Mutating a minibinder against a Planctomycetota cyclic nucleotide-binding domain-containing protein

The target is a cyclic nucleotide-binding domain-containing protein from Planctomycetota, and the sequence here may be just one domain of it. The site is a face of beta strands, together with adjoining loops.

Target sequence: MLATCNRLQSLEDLRDFVNETICDHEQLEIGAFQMSERVLVRGGQPCGVYFCIHGPRQVKFSAIWETDSNTILFYGSTGERFLKMQLIDAPKLAA

Starting binder, 84 residues: MKKIEKEVLEALKEFYKNGLITKEQLEEAIELLERLKKEGFKPESFSQENEKILVIAAKGTISDLIIIIEISKEKGVSYRKFRR

Structure prediction before any mutation:
């Protein structure tokens, strides 16, 4: 499913949005599980962020923000994409 | 060899040189990348942080699959499949 029209003002807003979206979908309590993030590079330049929530029983839930397309792809525990979000505006991926 | 493939290989060699992965793990990672390349999966991006290399590989724009590869000394070489 493709969704649009979300406007995020900062990286903090993006992190919060990703965390809340995964938690809502997976029926997890917000704040109960650690979320990690890793900057993705291509040709020495940042091109996205990989987010991962480390859920109960070592289950992982993932999201990938692709800055070139300004799209966030959300994945459940089995690797199925449950949401593809097109951002209207996006925070800058600072060095 | 594609530019991104070179970057990933250089990152793996740098990790081995700095003691962040073993020689066996370096060899396992290279073998996995070559095996995935034969299946049509090519690296698109990677991360080199926190003593771990994470590689995202895909079959261009046709396939709905991506593979995420993780390489670290603690957990070795592993991968997971995701639908794009």

The binder's first strand runs along the target's Arg38 to Arg42, pairing backbone to backbone at Val41. Its middle strands reach the target's Leu40, Tyr50 and Lys60, and its C-terminal end lies near the target's Tyr75 and Gly79 to Arg81. All structures here are computer models, and every effect on binding is predicted from them rather than measured.

Each mutant is compared with the parent sequence, meaning the best design up to that point.

1. Taken on its own, E51S appears to be binding-neutral in the model. The binder's Glu51 sits in a loop with no lasting hold on the target, and serine has none either, so removing the charge costs nothing evident. The parent sequence stays.

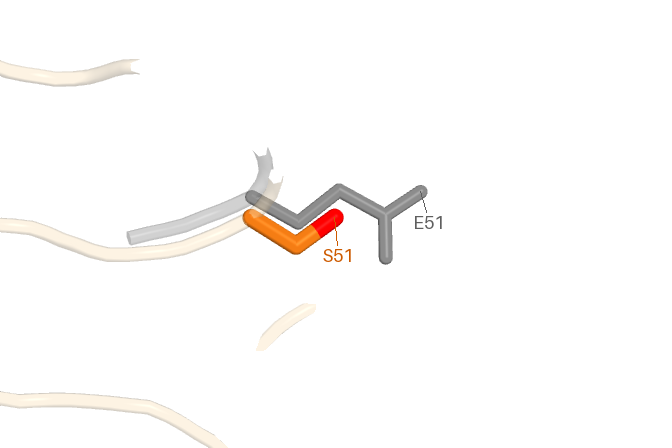
E51S, with no target residue near enough to draw; in the close-ups the old side chain is gray, the new one orange and target residues blue. In every panel, a dashed line is a polar contact in that particular model; the description keeps to bonds found in a majority of the models.

2. The binder is changed by Q48D, and the prediction for binding is no net effect. Gln48, in the first strand, only grazes the target's Arg38. Aspartate could in principle pair with that arginine, but it stays just as peripheral. The mutation is not kept.

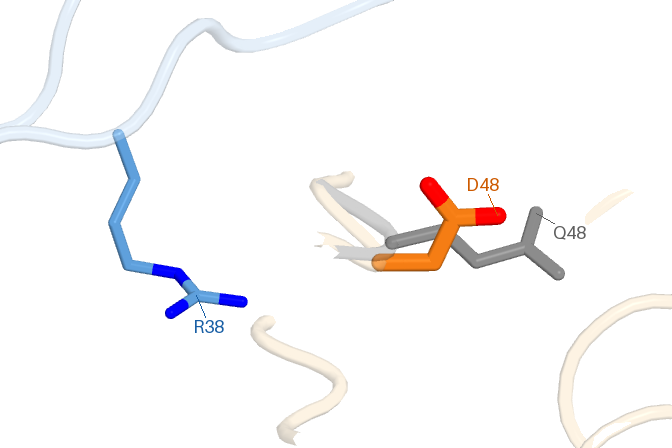
Q48D beside the target's Arg38.

3. The modeled complex suggests that I56F, versus the parent sequence, does not change binding. Ile56, in the second strand, rests against the target's Leu40. Phenylalanine keeps that contact and also reaches the target's Ile64, so this hydrophobic patch seems to accept a larger group without rewarding it. Isoleucine stays.

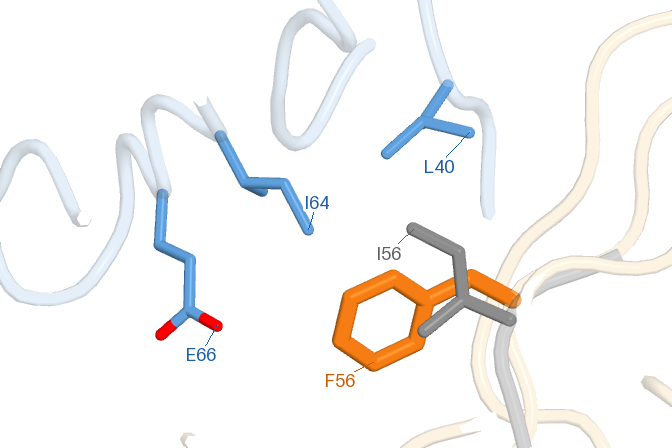
I56F with the target's Leu40, Ile64 and Glu66.

4. By itself, S45E is predicted to disfavor binding strongly. The binder's Ser45, in the first strand, lightly brushes the target's Leu40, Val41, Arg42 and Cys47. Glutamate presses against Leu40 and Cys47 and forms a salt bridge with Arg42, but it also comes close to the target's negatively charged Glu66. Crowding and repulsion probably outweigh the new ion pair, and the mutation is dropped.

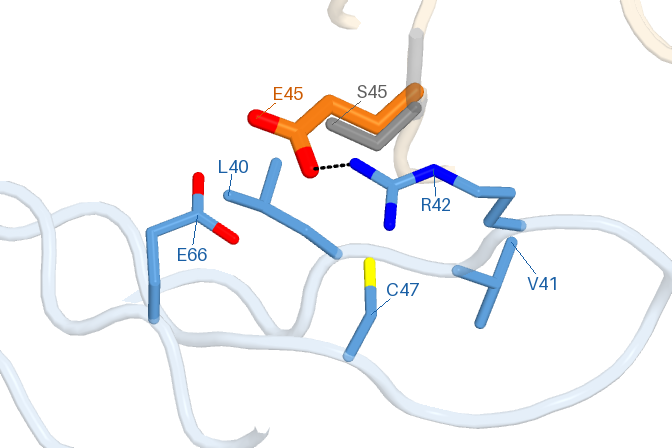
S45E among the target's Leu40, Val41, Arg42, Cys47 and Glu66.

5. With I56N, what follows for predicted binding is severe impairment. Isoleucine lies against the target's Leu40, whereas the asparagine mutant cannot be placed on the target reliably, so its contacts are unknown. Since isoleucine and phenylalanine both serve, the likely problem is a polar amide where the interface, or the binder's own fold, needs something hydrophobic. The parent sequence stands.

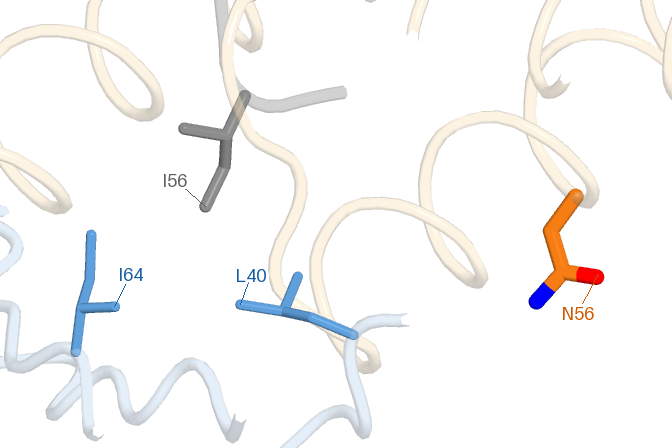
I56N laid onto the parent sequence's pose, with the target's Leu40 and Ile64.

6. The model suggests that E49Y loosens binding to the target. The binder's Glu49, in the first strand, hydrogen-bonds through its backbone to the target's Arg38 and also bonds to the backbone of Val39. Tyrosine leans on Arg38 but makes neither bond, and the binder's Ser47 and Lys52 lose their packing against that arginine. The ring seems to disturb the arrangement around Arg38, and it is not kept.

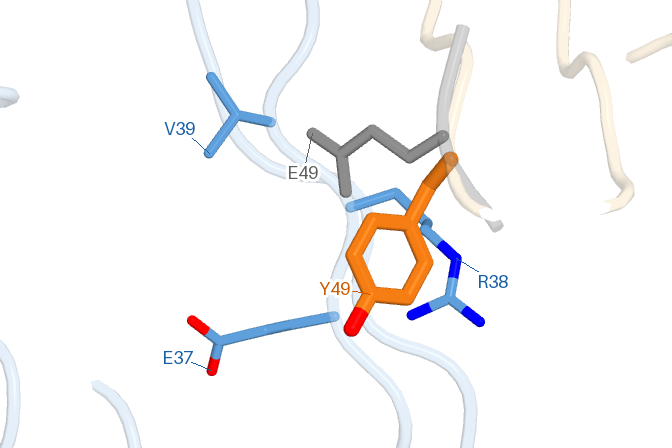
E49Y with the target's Glu37, Arg38 and Val39.

7. On its own, S47L appears to disfavor predicted binding heavily. The binder's Ser47 nestles against the target's Arg38 and hydrogen-bonds to both it and the backbone of Val39. The leucine mutant yields no trustworthy arrangement of the complex. Leucine is bulkier and has no hydroxyl, and either could matter where the chains run so close. Serine stays.

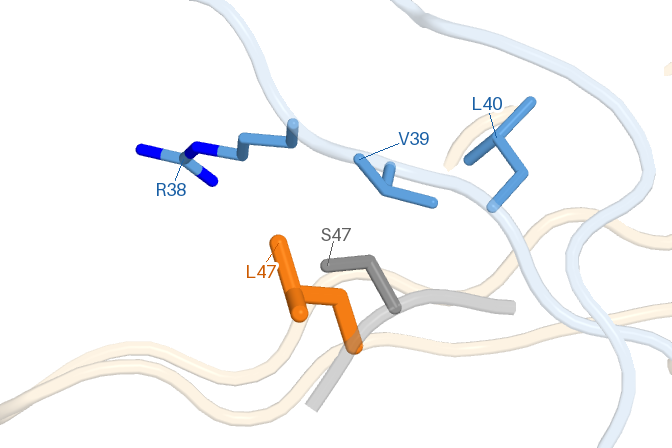
S47L with the target's Arg38, Val39 and Leu40.

8. The binder is changed by S47D, and the computed result is a large impairment. Aspartate might look like a natural partner for the target's Arg38, yet the model finds no dependable binding mode to replace the one with serine. With both a hydrophobic and an acidic replacement failing, my inference is that this spot needs serine's small size, its hydroxyl, or both. The parent sequence is unchanged.

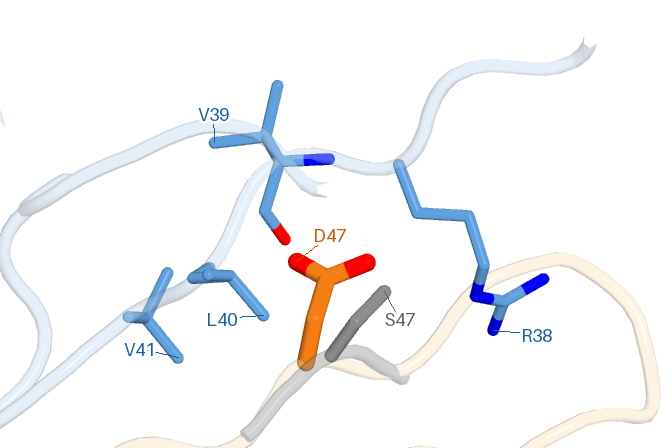
S47D laid onto the parent sequence's pose, with the target's Arg38, Val39, Leu40 and Val41.

9. The modeled complex suggests that E70P weakens binding. Glu70, in the binder's third strand, forms a salt bridge with the target's Lys60, while proline makes no persistent contact. Proline also lacks the backbone NH used in sheet pairing, so the cost could come from the lost charge pair, a distorted strand, or both. Glutamate is retained.

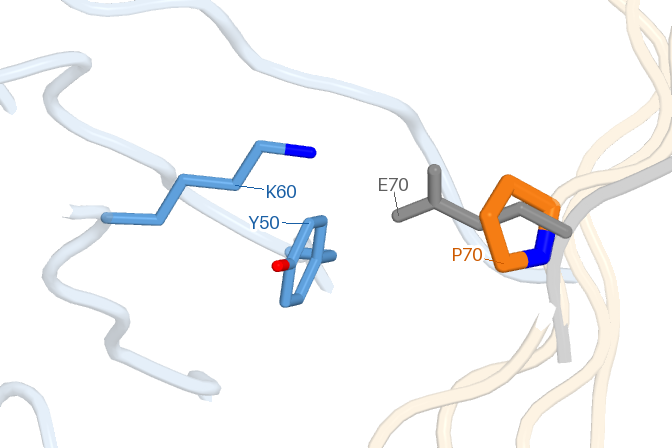
E70P near the target's Tyr50 and Lys60.

10. Taken alone, F46W is predicted to be binding-neutral. Phe46, in the first strand, pairs with the backbone of the target's Val41 and lies against that residue, and tryptophan does both as well. Some contacts shift elsewhere, including the loss of those between the binder's Glu7 and the target's Gly43. Either ring seems to serve, and phenylalanine stays.

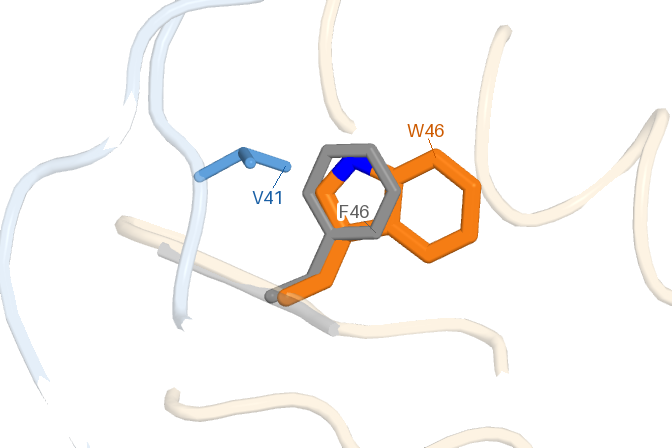
F46W beside the target's Val41.

11. The next mutation is F82L, and what follows for predicted binding is enhancement. Phe82, in the binder's fourth strand, touches the target's Ser62, Tyr75 and Gly79. Leucine keeps Tyr75 and Gly79 but leaves Ser62, which now hydrogen-bonds to the binder's Arg80. Next door, the binder's Arg83 loses a backbone bond to Tyr75 and settles against the target's Glu80. Dropping the large ring may let this strand seat more comfortably. This mutant becomes the parent sequence.

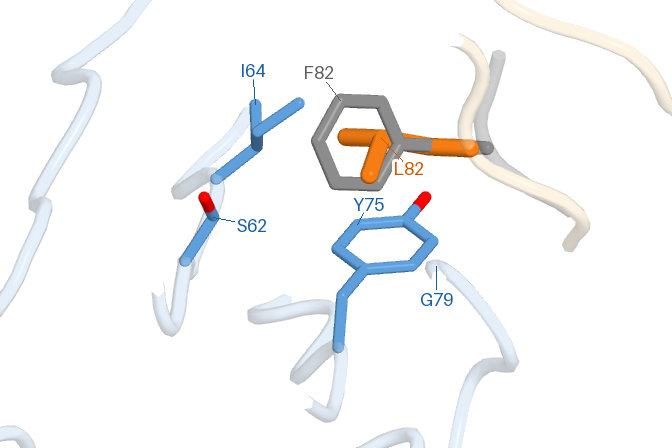
F82L with the target's Ser62, Ile64, Tyr75 and Gly79.

12. The model suggests that R83P, versus the new parent sequence, tightens binding. The binder's Arg83 has backbone bonds with the target's Gly79 and Arg81, plus a salt bridge with Glu80. Proline gives these up, sits against the target's Tyr75 and Arg81, and restores the backbone hydrogen bond to Tyr75. Its compact ring may fit this surface better and stiffen the end of the strand. R83P is carried forward alongside F82L.

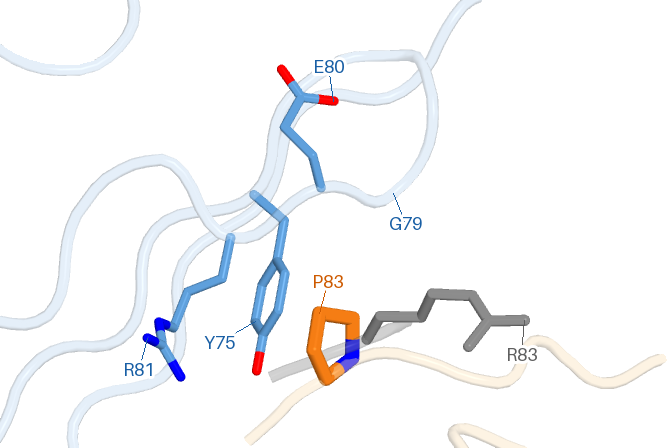
R83P with the target's Tyr75, Gly79, Glu80 and Arg81.

13. Tried on this double mutant, E51S again appears binding-neutral in the model. Neither glutamate nor serine engages the target consistently from this loop, so the C-terminal mutations have not given it a role. Glu51 remains.

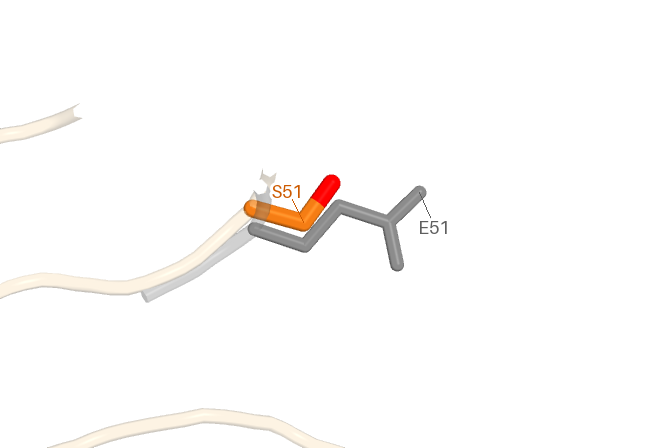
E51S on the updated parent sequence, with no target residue close enough to draw.

14. The binder is changed by P83K, and the predicted consequence is impairment. Lysine behaves much like the earlier arginine, bonding to the backbone of the target's Gly79 and forming a salt bridge with Glu80. Proline's contacts with the target's Tyr75 and Arg81 disappear, as does a salt bridge between the binder's Arg84 and the target's Glu66. Both basic residues trail proline, which suggests that shape counts for more here than charge. Pro83 stays.

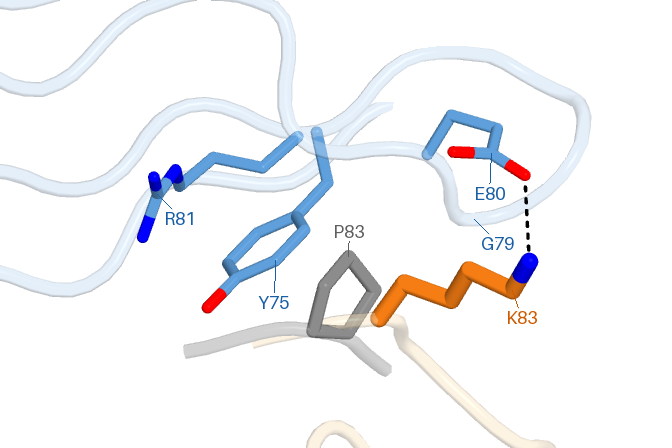
P83K with the target's Tyr75, Gly79, Glu80 and Arg81.

15. The modeled complex suggests that E44D leaves binding unchanged. The binder's Glu44, in the first strand, hydrogen-bonds through its backbone to the target's Arg42. Aspartate preserves that bond and adds a salt bridge to the same arginine, while the binder's Leu54 loses touch with the target's Arg38. The extra ion pair brings no net predicted gain, and the mutation is not adopted.

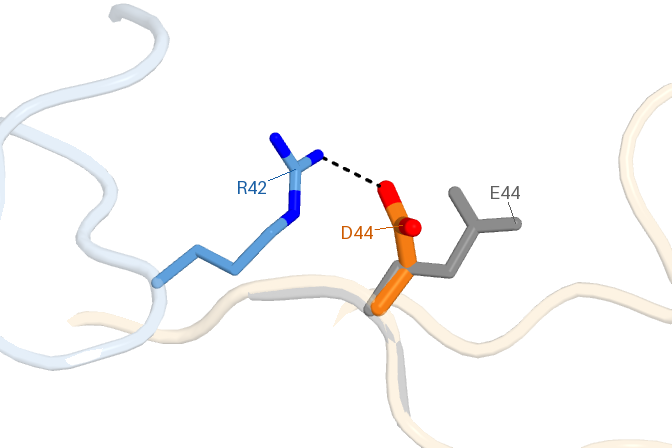
E44D beside the target's Arg42.

16. By itself, I4M is predicted to be binding-neutral. Ile4, in the binder's first helix, only skims the target's Val41 and Arg42. The longer methionine makes fuller contact with Arg42, but this spot is probably too peripheral to matter much. The parent sequence stands.

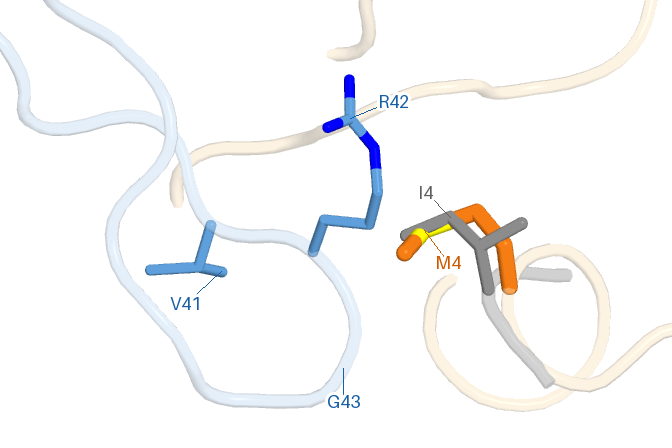
I4M with the target's Val41, Arg42 and Gly43.

17. With K52E, the computed outcome is no net effect on binding. Lys52, in the binder's second strand, lies against the target's Arg38 despite their shared positive charge. Glutamate removes that repulsion but finds no stable partner, and the binder's Glu49 and Leu54 also lose their contacts with Arg38. The relief and the losses may cancel, and lysine stays.

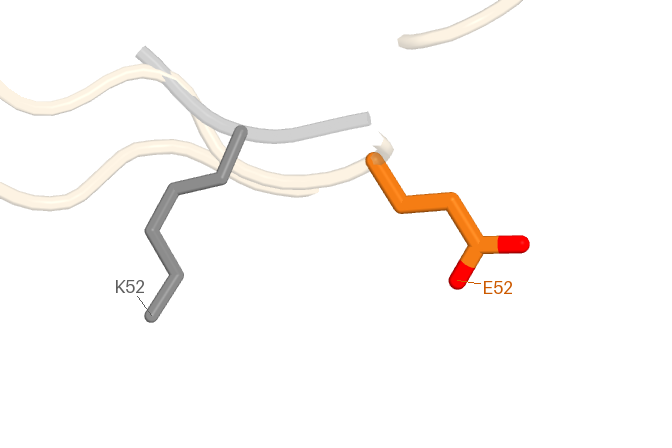
K52E with the old binder laid onto the new pose and no target residue near enough to draw.

18. The model suggests that L82V does not change binding to the target. Valine touches the target's Tyr75 and Gly79 just as leucine does, although the binder's Ile56 loses contact with the target's Ile64. A smaller aliphatic side chain seems sufficient but no better, so Leu82 is retained.

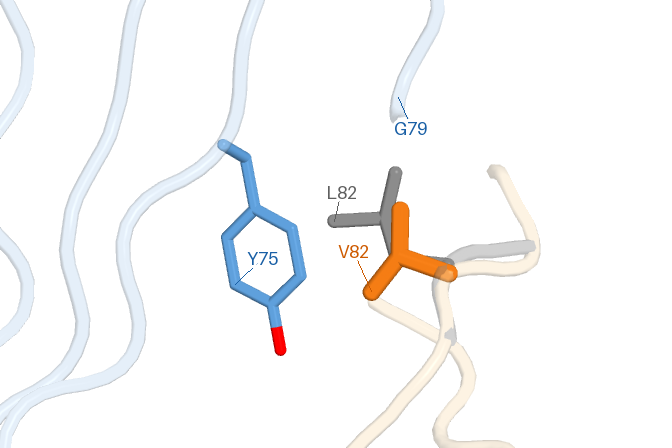
L82V with the target's Tyr75 and Gly79.

19. Taken on its own, L82K also appears binding-neutral in the model. Lysine loses leucine's contact with the target's Gly79 but still rests on Tyr75, presumably through its hydrocarbon stem. The position therefore seems tolerant, and the earlier gain may owe more to removing phenylalanine than to leucine specifically. The parent sequence is kept.

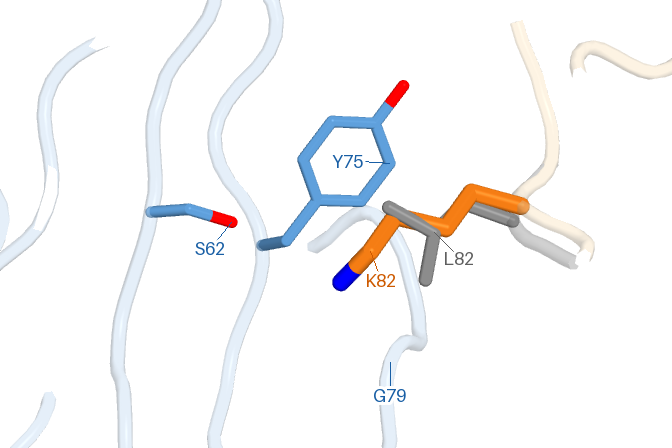
L82K with the target's Ser62, Tyr75 and Gly79.

The best design overall carries F82L and R83P. It is predicted to bind far better than the starting binder, and its interface is modeled with confidence.

Final sequence: MKKIEKEVLEALKEFYKNGLITKEQLEEAIELLERLKKEGFKPESFSQENEKILVIAAKGTISDLIIIIEISKEKGVSYRKLPR

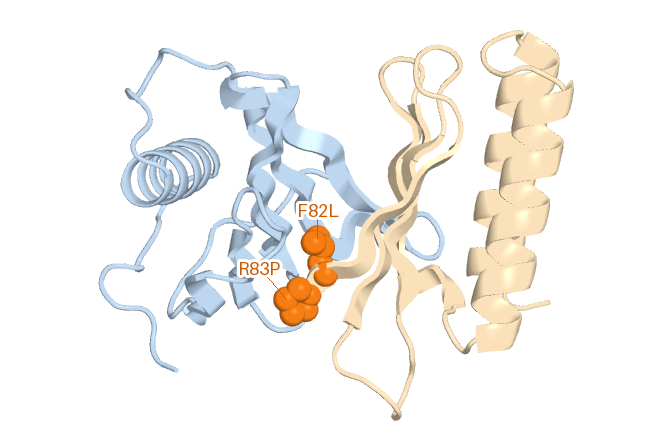
The final complex, with the target pale blue, the binder pale orange and the side chains changed by F82L and R83P as orange spheres.

So what does this target want? Along its Arg38 to Arg42 strand, the predictions favor a close-fitting binder strand with its hydrogen bonds preserved: serine at binder positions 45 and 47, an aromatic ring at 46 against the target's Val41, and glutamate rather than tyrosine at 49. Across the sheet, they favor a hydrophobic residue at binder position 56 for the target's Leu40 and Ile64, and Glu70 opposite the target's Lys60. The binder's Leu54 and Ile68 cover the target's Tyr50, though neither is tested here.

At the target's Tyr75, the predictions favor leucine over phenylalanine at binder position 82, followed by proline at 83. With that proline present, valine or lysine at 82 does about as well. Binder positions 4, 44, 48, 51 and 52 tolerate the mutations tried without predicted benefit.

The models argue against larger or acidic replacements for the binder's Ser45 and Ser47, a polar residue at 56, and proline at 70. They also discourage chasing salt bridges for their own sake: those introduced at binder positions 44, 45 and 83 all come with unchanged or weaker predicted binding.